# Tuning a nanobody against an NTF2 family protein

The target is a nuclear transport factor 2 (NTF2) family protein from the Terrabacteria group, possibly one domain of a longer chain. The site pairs a helical surface near its N-terminus with a stretch of β-strand. The binder is a 122-residue nanobody. Every structure here is a computed model, so every effect on binding is a prediction too.

Target sequence: MTPKELFDRQMEYLQAKAVDPLIDNNYNEDAELISLVGDPFVVKGSAALKTHFRNYLAQTGDFQEIVLTKVVETEDTFAVEAQVTLNQNGQIIQIGVYDAFHLQNGKIARHFTGIK

Starting nanobody: QVQLVESGGGSAQPGGSLRLSCAVSGSISNIFLAGWFRQAPGKQRELVARISVSDGVTNYADSVKGRFTISRDNGWNTVYLQSNSLKPEDSAVYYCNVGGRNSEELVFRSYWGQGTQVTVSS

A model of the two together, with the target as the first chain:
């Protein structure tokens, strides 16, 4: 599975808010998410990643649109800058995000994330 | 214009069945995801079932596993939710959701129906 193919599946899972398949199918069991949103922090391992994404997706509301404004792909990396439009109980929120995914063995080993 | 129209909702007795349908019309260049969500009064919208076009994988909320089945026709013109062994806790507005994109524009869009009510008497 190429980094682009995995990223497309990542977008499918996020839009569906399907946390269990998101983590089980896309992330290595010992994968790390490194966040630079606010104070930096790290989430490691499938169980912690599931908890993190459940909390995150409970707060996002509905994904309305995701526009990739910058894309970088290598043999084992996919990185994006994107504009995300969310509908939170009728309120439209737009945010810019950065995400980078480093793959090992066809799954995410490291995921870097931040906000513009 | 993309339109999603849900049907098949209504009233059921506990233990009964309903088949929900979602008719997808309009121009979507690539459908990659279809799903059903529900929202009961005073609760957040929750995933019920989803099916991925890219890998055919289905996912179900724990509360409906073994009772509900998502499916679709070959052209992704209609998405179904077979809802068996219904419980009063299944009462909610059910929404169809489809994810699509235009790869040339690198845009991912989510489309939602207006909902169909399912009411299971106590």
């Amino acid at each position: 599975m190429t980094p682009k193919e995995l990223f497309d599946r990542q977008m499918e899972y996020l839009q569906a808010k399907a946390v269990d398949p998101l983590i089980d199918n896309n992330y290595n069991e010992d994968a790390e998410l490194i966040s630079l949103v606010g104070d930096p922090f790290v989430v490691k391992g499938s169980a912690a990643l599931k908890t993190h994404f459940r909390n995150y997706l409970a707060q996002t509301g509905d994904f309305q649109e995701i526009v990739l404004t910058k894309v970088v792909e290598t043999e084992d990396t996919f990185a994006v800058e994107a504009q995300v439009t969310l509908n939170q109980n009728g309120q439209i929120i737009q945010i810019g995000v950065y995400d980078a995914f480093h793959l090992q063995n066809g799954k995410i080993a490291r995921h870097f994330t931040g906000i513009k | 214009q993309v339109q999603l129209v849900e049907s098949g909702g209504g009233s059921a007795q506990p233990g009964g069945s309903l088949r929900l349908s979602c008719a997808v019309s309009g121009s979507i260049s690539n459908i990659f995801l279809a799903g059903w969500f529900r929202q009961a009064p005073g609760k957040q919208r929750e995933l019920v079932a989803r099916i991925s076009v890219s890998d055919g994988v289905t996912n179900y909320a724990d509360s409906v596993k073994g009772r509900f089945t998502i499916s679709r026709d070959n052209g992704w013109n209609t998405v179904y939710l077979q809802s068996n062994s219904l419980k009063p806790e299944d009462s909610a507005v059910y929404y169809c959701n489809v994810g699509g994109r235009n790869s040339e524009e690198l845009v991912f869009r989510s489309y939602w129906g207006q909902g169909t009510q399912v009411t299971v008497s106590s």

Numbering is sequential along each chain, with no antibody scheme applied. In the starting model, the nanobody's CDR1 and CDR2 loops face the target's helix around R9, E12 and Y13. CDR3 runs beside the target's strand from Q64 to L68, pairing backbone to backbone, and framework residue R45 forms a salt bridge with target D62.

Each design makes substitutions in the current lead, initially the starting nanobody, and is compared with it.

## F32→I

F32, in CDR1, rests against target E12. Replacing it with isoleucine is predicted to impair binding, and the design is set aside. No reliable pose emerges, but a flat ring may cover this part of the helix better than a short, branched side chain.

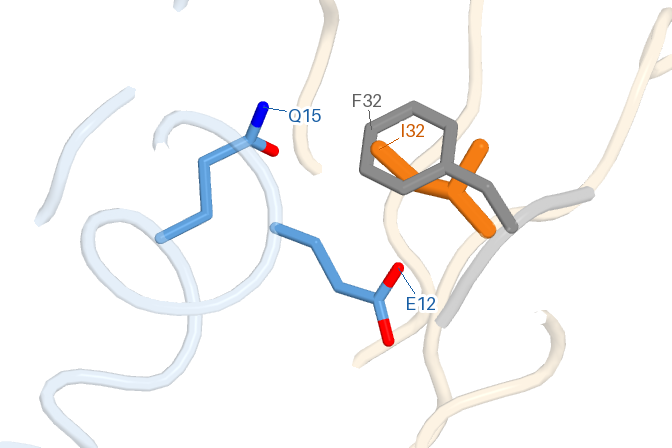
F32→I beside target E12 and Q15, with the old side chain gray, the new one orange and target residues blue. The close-ups each come from a single predicted structure, whose polar contacts are dashed; the text counts only contacts that most of the models share.

## L106→G

L106, in CDR3, meets target L68 through both side-chain packing and backbone hydrogen bonding. With glycine here, the nanobody is less likely to bind, by the model, and its placement is uncertain. Glycine removes the hydrophobic contact and probably loosens the backbone where it pairs with the strand. L106 stays.

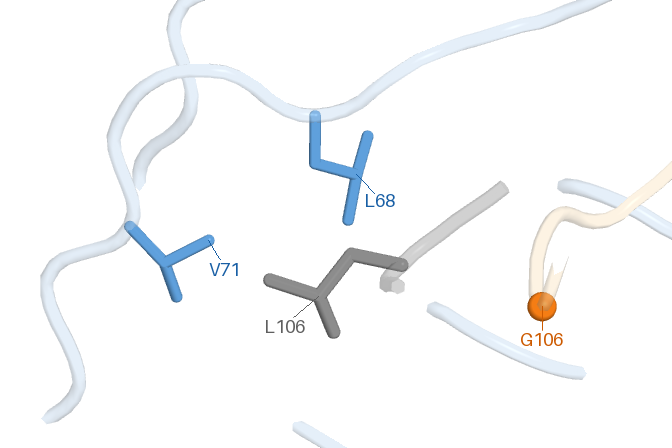
L106→G laid onto the earlier design's pose, near target L68 and V71.

## F108→Y

F108, in CDR3, sits among target F7, M11, I66 and L68, a hydrophobic patch between helix and strand, while its backbone pairs with I66. Tyrosine is expected to enhance affinity, and this design becomes the current lead.

Y108 keeps those contacts and adds a hydrogen bond to target D8, while nanobody S110 now packs against target Q64. The likely advantage is a ring that still covers the patch, with a hydroxyl suited to its polar rim.

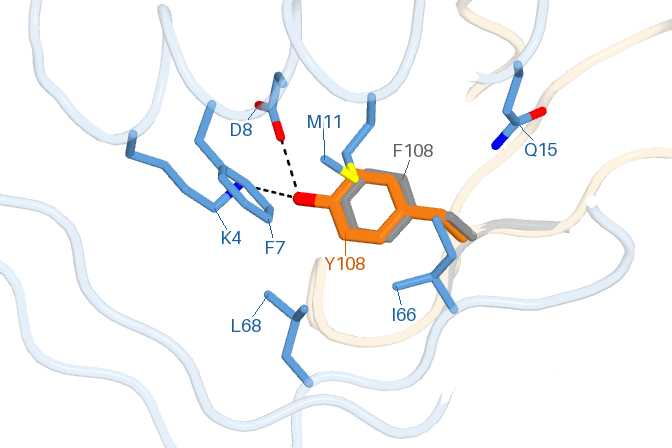
F108→Y among target K4, F7, D8, M11, Q15, I66 and L68.

## S54→R

In the current lead, S54 of CDR2 only grazes target E12. Arginine leaves predicted binding essentially unchanged and is not adopted. It just brushes target R9, apparently finding no firm partner for its charge in this model.

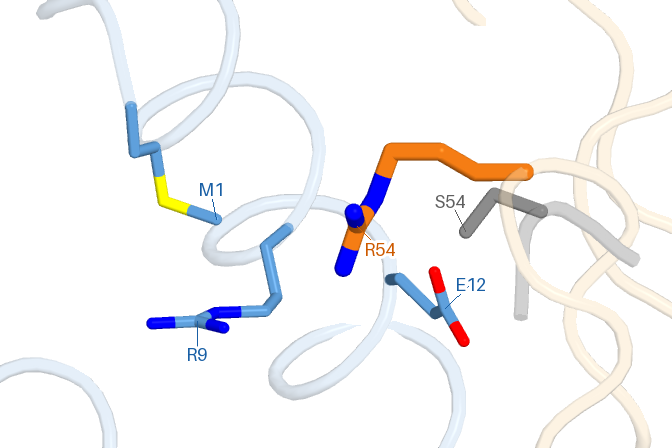
S54→R near target M1, R9 and E12.

## F32→L + R50→N + L106→I + Y108→K

F32 lies on target E12, while R50 in CDR2 forms a salt bridge with E12 and packs against target Y13. L106 and Y108 hold CDR3 along the strand. The combination is far inferior by the score, gives no dependable pose and is dropped. Placing a charged lysine on the hydrophobic patch is a plausible cause, though the effects cannot be separated.

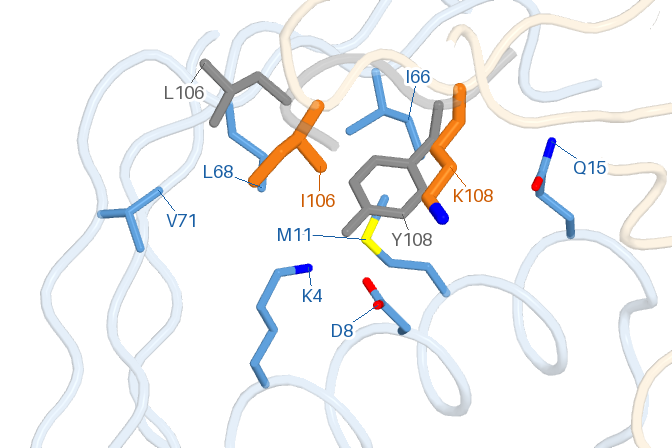
Y108→K and L106→I with target K4, D8, M11, Q15, I66, L68 and V71.

## F32→I + R50→N + Y108→L + S110→T

Again F32 and R50 start on the helix and Y108 on the hydrophobic patch. S110, in CDR3, hydrogen-bonds to the backbone of target F63 and Q64. The model rates this design about as likely to bind as the current lead, which stays in place.

The pose shifts, however. I32 makes only glancing contact, N50 hydrogen-bonds to the backbone of target A16, and L108 and T110 both lean on target Q15. Nanobody E105 takes over from L106 in pairing with target L68. This different fit may explain why the set tolerates F32→I.

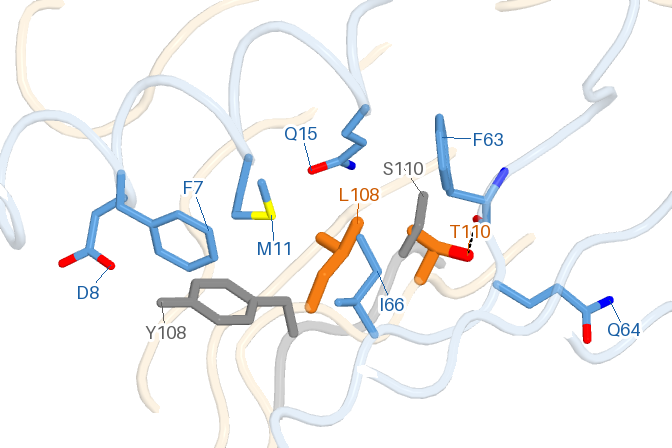
Y108→L and S110→T with target F7, D8, M11, Q15, F63, Q64 and I66.

## S52→A + G99→Q + Y108→S + S110→Y

S52, in CDR2, hydrogen-bonds to target E12, and G99, in CDR3, scarcely reaches target Q15. Y108 and S110 line the strand. Together, the substitutions are expected to reduce affinity sharply, so none is kept. The model settles on no clear pose. Serine at 108 may leave the patch uncovered while tyrosine at 110 crowds the strand, but neither is tested alone.

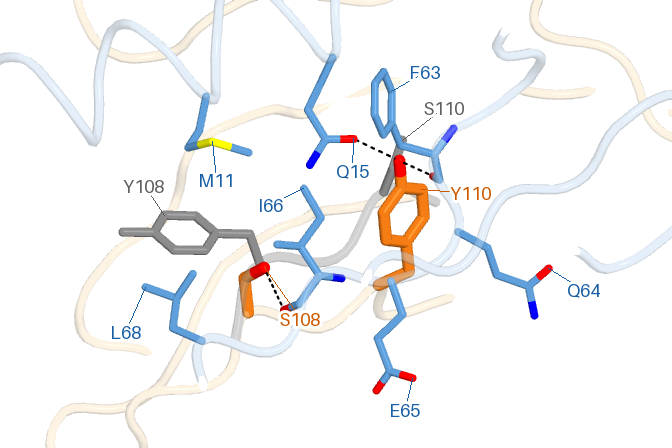
Y108→S and S110→Y with target M11, Q15, F63, Q64, E65, I66 and L68.

## F32→L

Here F32, which packs against target E12, is the only residue changed. Leucine is inferior by the score, so phenylalanine remains. L32 hardly reaches E12, and nanobody S110 loses its packing on target Q64. As with isoleucine, hydrophobicity alone seems a poor substitute for the ring's broad face.

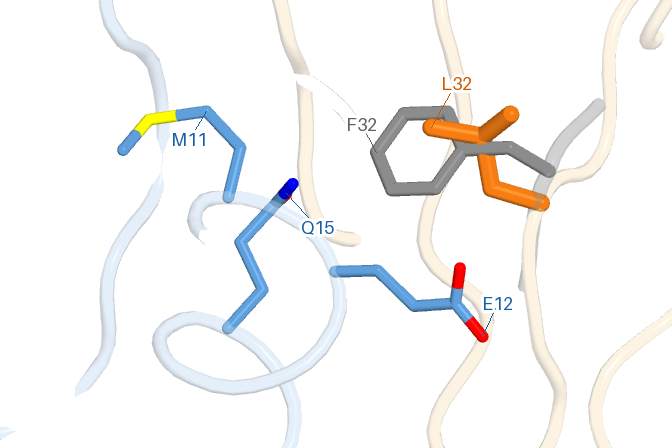
F32→L beside target M11, E12 and Q15.

## Y108→L

Y108 covers the hydrophobic patch and hydrogen-bonds to target D8. On its own, leucine is predicted to impair binding severely, with no trustworthy pose, and Y108 is retained. Leucine probably cannot span the patch in this arrangement. It was tolerated earlier only alongside other substitutions and a shifted pose.

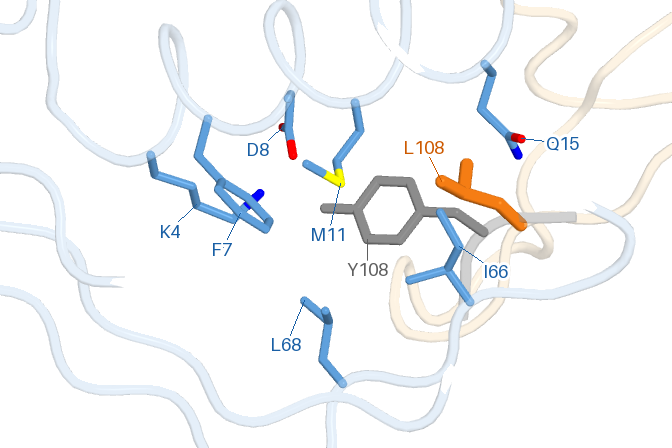
Y108→L among target K4, F7, D8, M11, Q15, I66 and L68.

## S52→K

S52 donates a hydrogen bond to target E12. Lysine makes the nanobody less likely to bind, by the model, and is not carried forward. K52 forms no lasting target contact, and nanobody L33 loses its packing on target A16. A long, flexible side chain may simply fit poorly here, even with an opposite charge nearby.

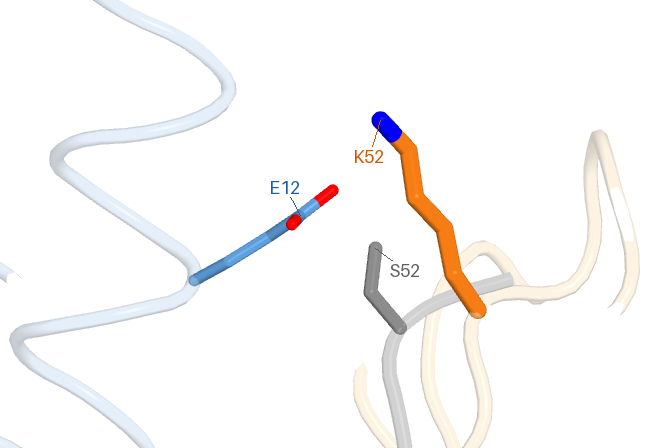
S52→K with target E12.

## G99→H

G99 has no side chain and makes only marginal contact with target Q15. Histidine is expected to enhance affinity greatly, and the design becomes the current lead.

H99 hydrogen-bonds to Q15, and other contacts rearrange. Nanobody R50 trades its salt bridge with target E12 for packing and a backbone hydrogen bond at target A16, while framework Q44 meets target N89. Nanobody L33 and F37 lose their packing on E12 and A16, respectively. The ring probably fills space that glycine left empty, though the wider adjustment may contribute too.

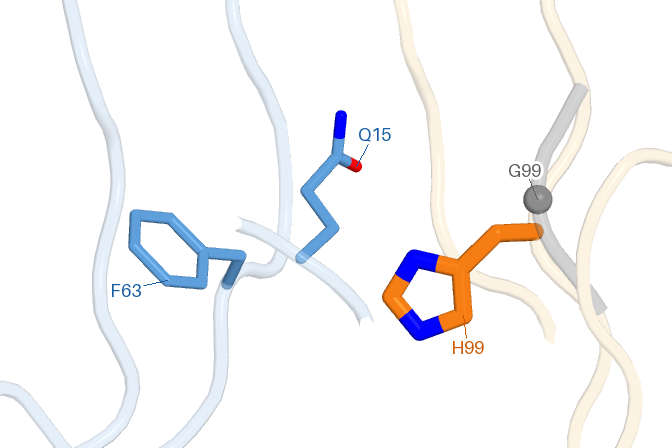
G99→H with target Q15 and F63.

## N30→G + S52→V + S54→R + R109→K

In the current lead, neither N30 in CDR1 nor S52 has a steady target contact. S54 hydrogen-bonds to target E12, and R109 in CDR3 forms a salt bridge with target E65. This set is predicted to improve binding, and all of it is carried forward.

R54 now packs against target R9 and forms a salt bridge with E12. V52 lightly touches target Y13 and A16, K109 only skims target Q64 and E65, and G30 makes no steady contact. Nanobody D55 gains a hydrogen bond to Y13, while H99 exchanges its bond to target Q15 for packing on target F63.

R54 may be taking up the pairing with E12 that R50 left behind. Still, S54→R was neutral alone in an earlier lead, so the credit belongs to the set.

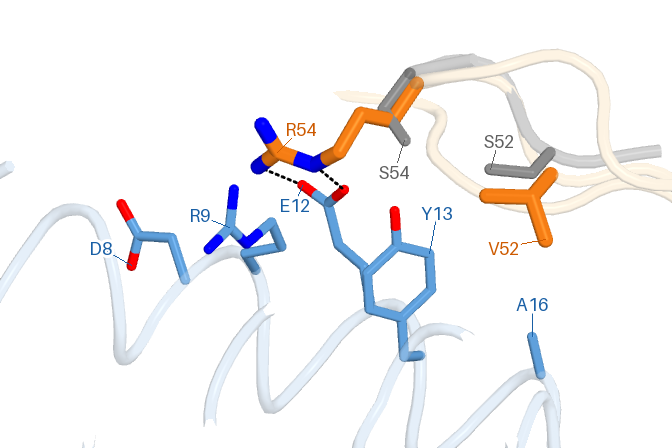
S54→R and S52→V with target D8, R9, E12, Y13 and A16.

## F32→Y + R54→S + E104→A + K109→R

F32 now lies across target E12 and Q15, and R54 is paired with E12. In CDR3, E104 has no steady partner and K109 skims the strand. By the score, the combination is inferior, and the current lead stands.

Y32 adds a hydrogen bond to Q15, and R109 restores the salt bridge to target E65. But S54 offers E12 only a hydrogen bond, and packing on target N89 and E65 by nanobody Q44 and V107 disappears. Those losses may outweigh the new polar contacts.

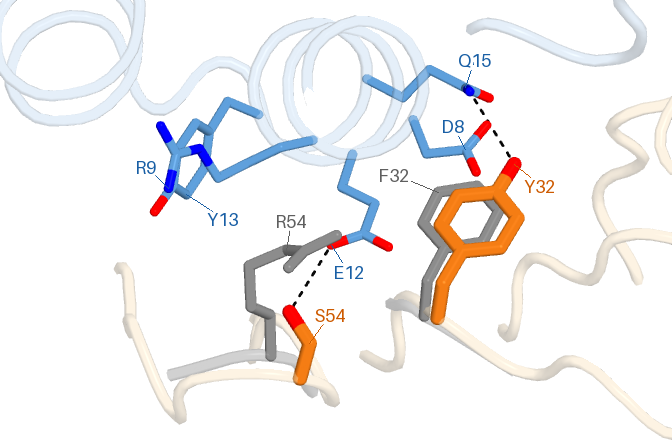
F32→Y and R54→S with target D8, R9, E12, Y13 and Q15.

## V107→I

V107, in CDR3, packs against target E65 and V67. Isoleucine is expected to leave affinity about the same, so valine stays. I107 keeps only the V67 contact. Both side chains are β-branched and suit a strand, which may explain the tolerance.

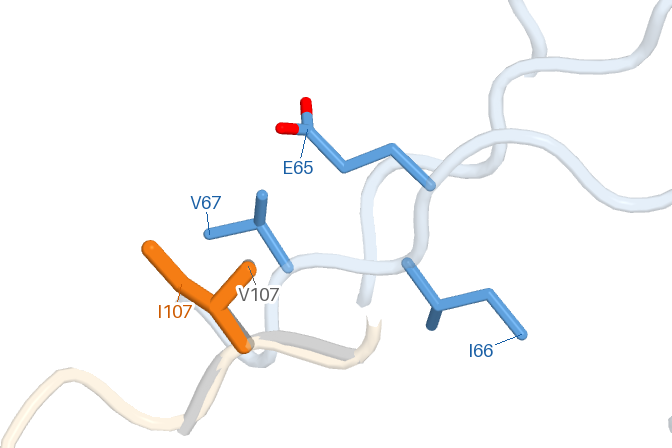
V107→I beside target E65, I66 and V67.

## V57→T

V57, in CDR2, has no steady contact with the target. Threonine scores about level with it and is not adopted. T57 also stays clear of the target, so the similarly shaped residue probably changes little.

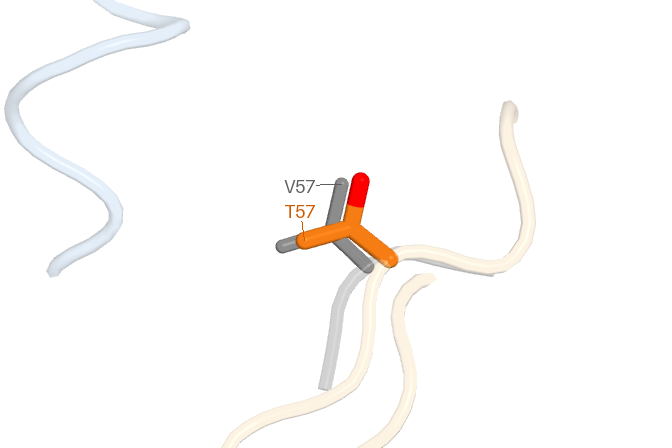
V57→T, with no target residue close enough to be drawn.

## E104→A

E104 likewise lacks a steady target partner. Alanine makes no real difference to predicted binding, and the current lead is kept. A104 gains no contact either, which suggests this substitution was not behind the decline of the earlier set containing it.

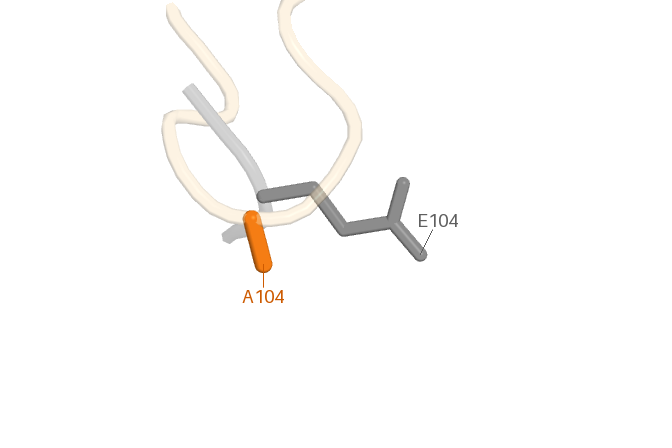
E104→A, with no target residue near enough to appear.

## R54→N + D55→Q + L106→F + Y108→W

In CDR2, R54 pairs with target E12, and D55 hydrogen-bonds to target Y13. L106 rests on target L68, while Y108 now packs against target M11, Q15, I66 and L68. This design is less likely to bind, by the model, and is not kept.

Q55 and W108 preserve their predecessors' contacts, and F106 extends to target K4 and V71. N54 replaces the salt bridge with a hydrogen bond, and nanobody V107 loses its packing on target E65. The missing charge pair or the bulkier rings could be responsible, but the contacts do not settle it.

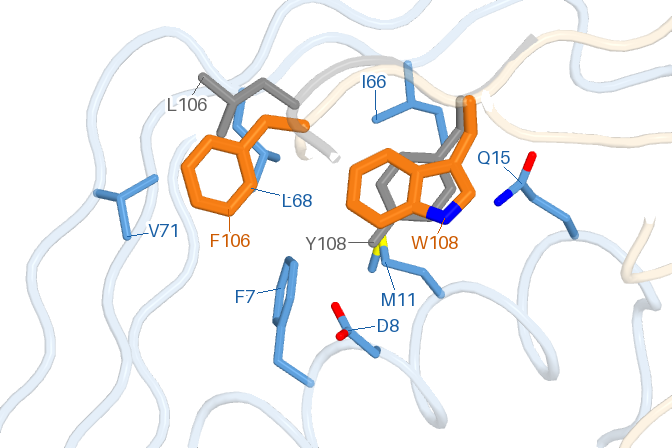
Y108→W and L106→F with target F7, D8, M11, Q15, I66, L68 and V71.

## The resulting nanobody

The best design overall carries N30→G + S52→V + S54→R + G99→H + F108→Y + R109→K. It is predicted to bind far better than the starting nanobody, with a confidently modeled interface.

Final sequence: QVQLVESGGGSAQPGGSLRLSCAVSGSISGIFLAGWFRQAPGKQRELVARIVVRDGVTNYADSVKGRFTISRDNGWNTVYLQSNSLKPEDSAVYYCNVHGRNSEELVYKSYWGQGTQVTVSS

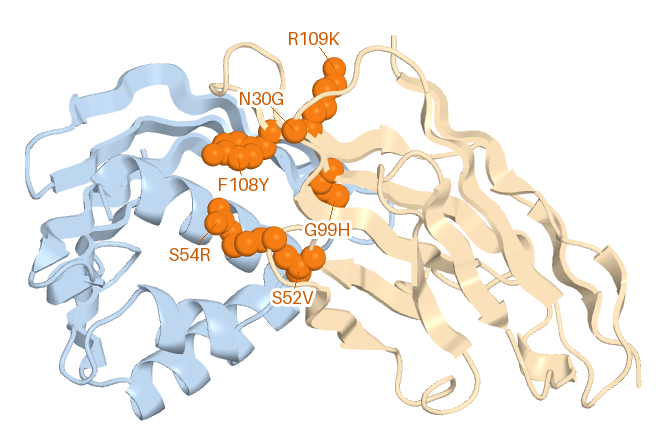
The final complex, with the target pale blue, the nanobody pale orange and side chains that differ from the start as orange spheres.

## What this target wants

The predictions favor a CDR3 that pairs with the target's strand, using the backbones of nanobody L106, Y108 and S110 against target L68, I66 and Q64. Position 106 benefits from a hydrophobic side chain, and 107 accepts valine or isoleucine. Position 108 prefers an aromatic ring over target M11, I66 and L68, with tyrosine ahead of phenylalanine, although its hydrogen bond to target D8 does not persist. At 99, near target Q15 and F63, histidine gives the largest predicted gain from a single substitution.

Along the helix, the models favor phenylalanine at nanobody position 32, lying across target E12 and Q15. Arginine at 54 is a plausible partner for E12, though its support comes only from combinations. Nanobody D55 meets target Y13, and L33 and R50 cover target A16. Framework R45 and Q44 reach target D62 and N89.

The predictions argue against glycine at 106, lysine at 52, and swapping the ring at 32 or 108 for an aliphatic side chain in an otherwise unchanged binder. Positions 57 and 104 offer little with the substitutions tried. Because contacts move as neighboring residues change, each substitution is best judged in the design that will carry it.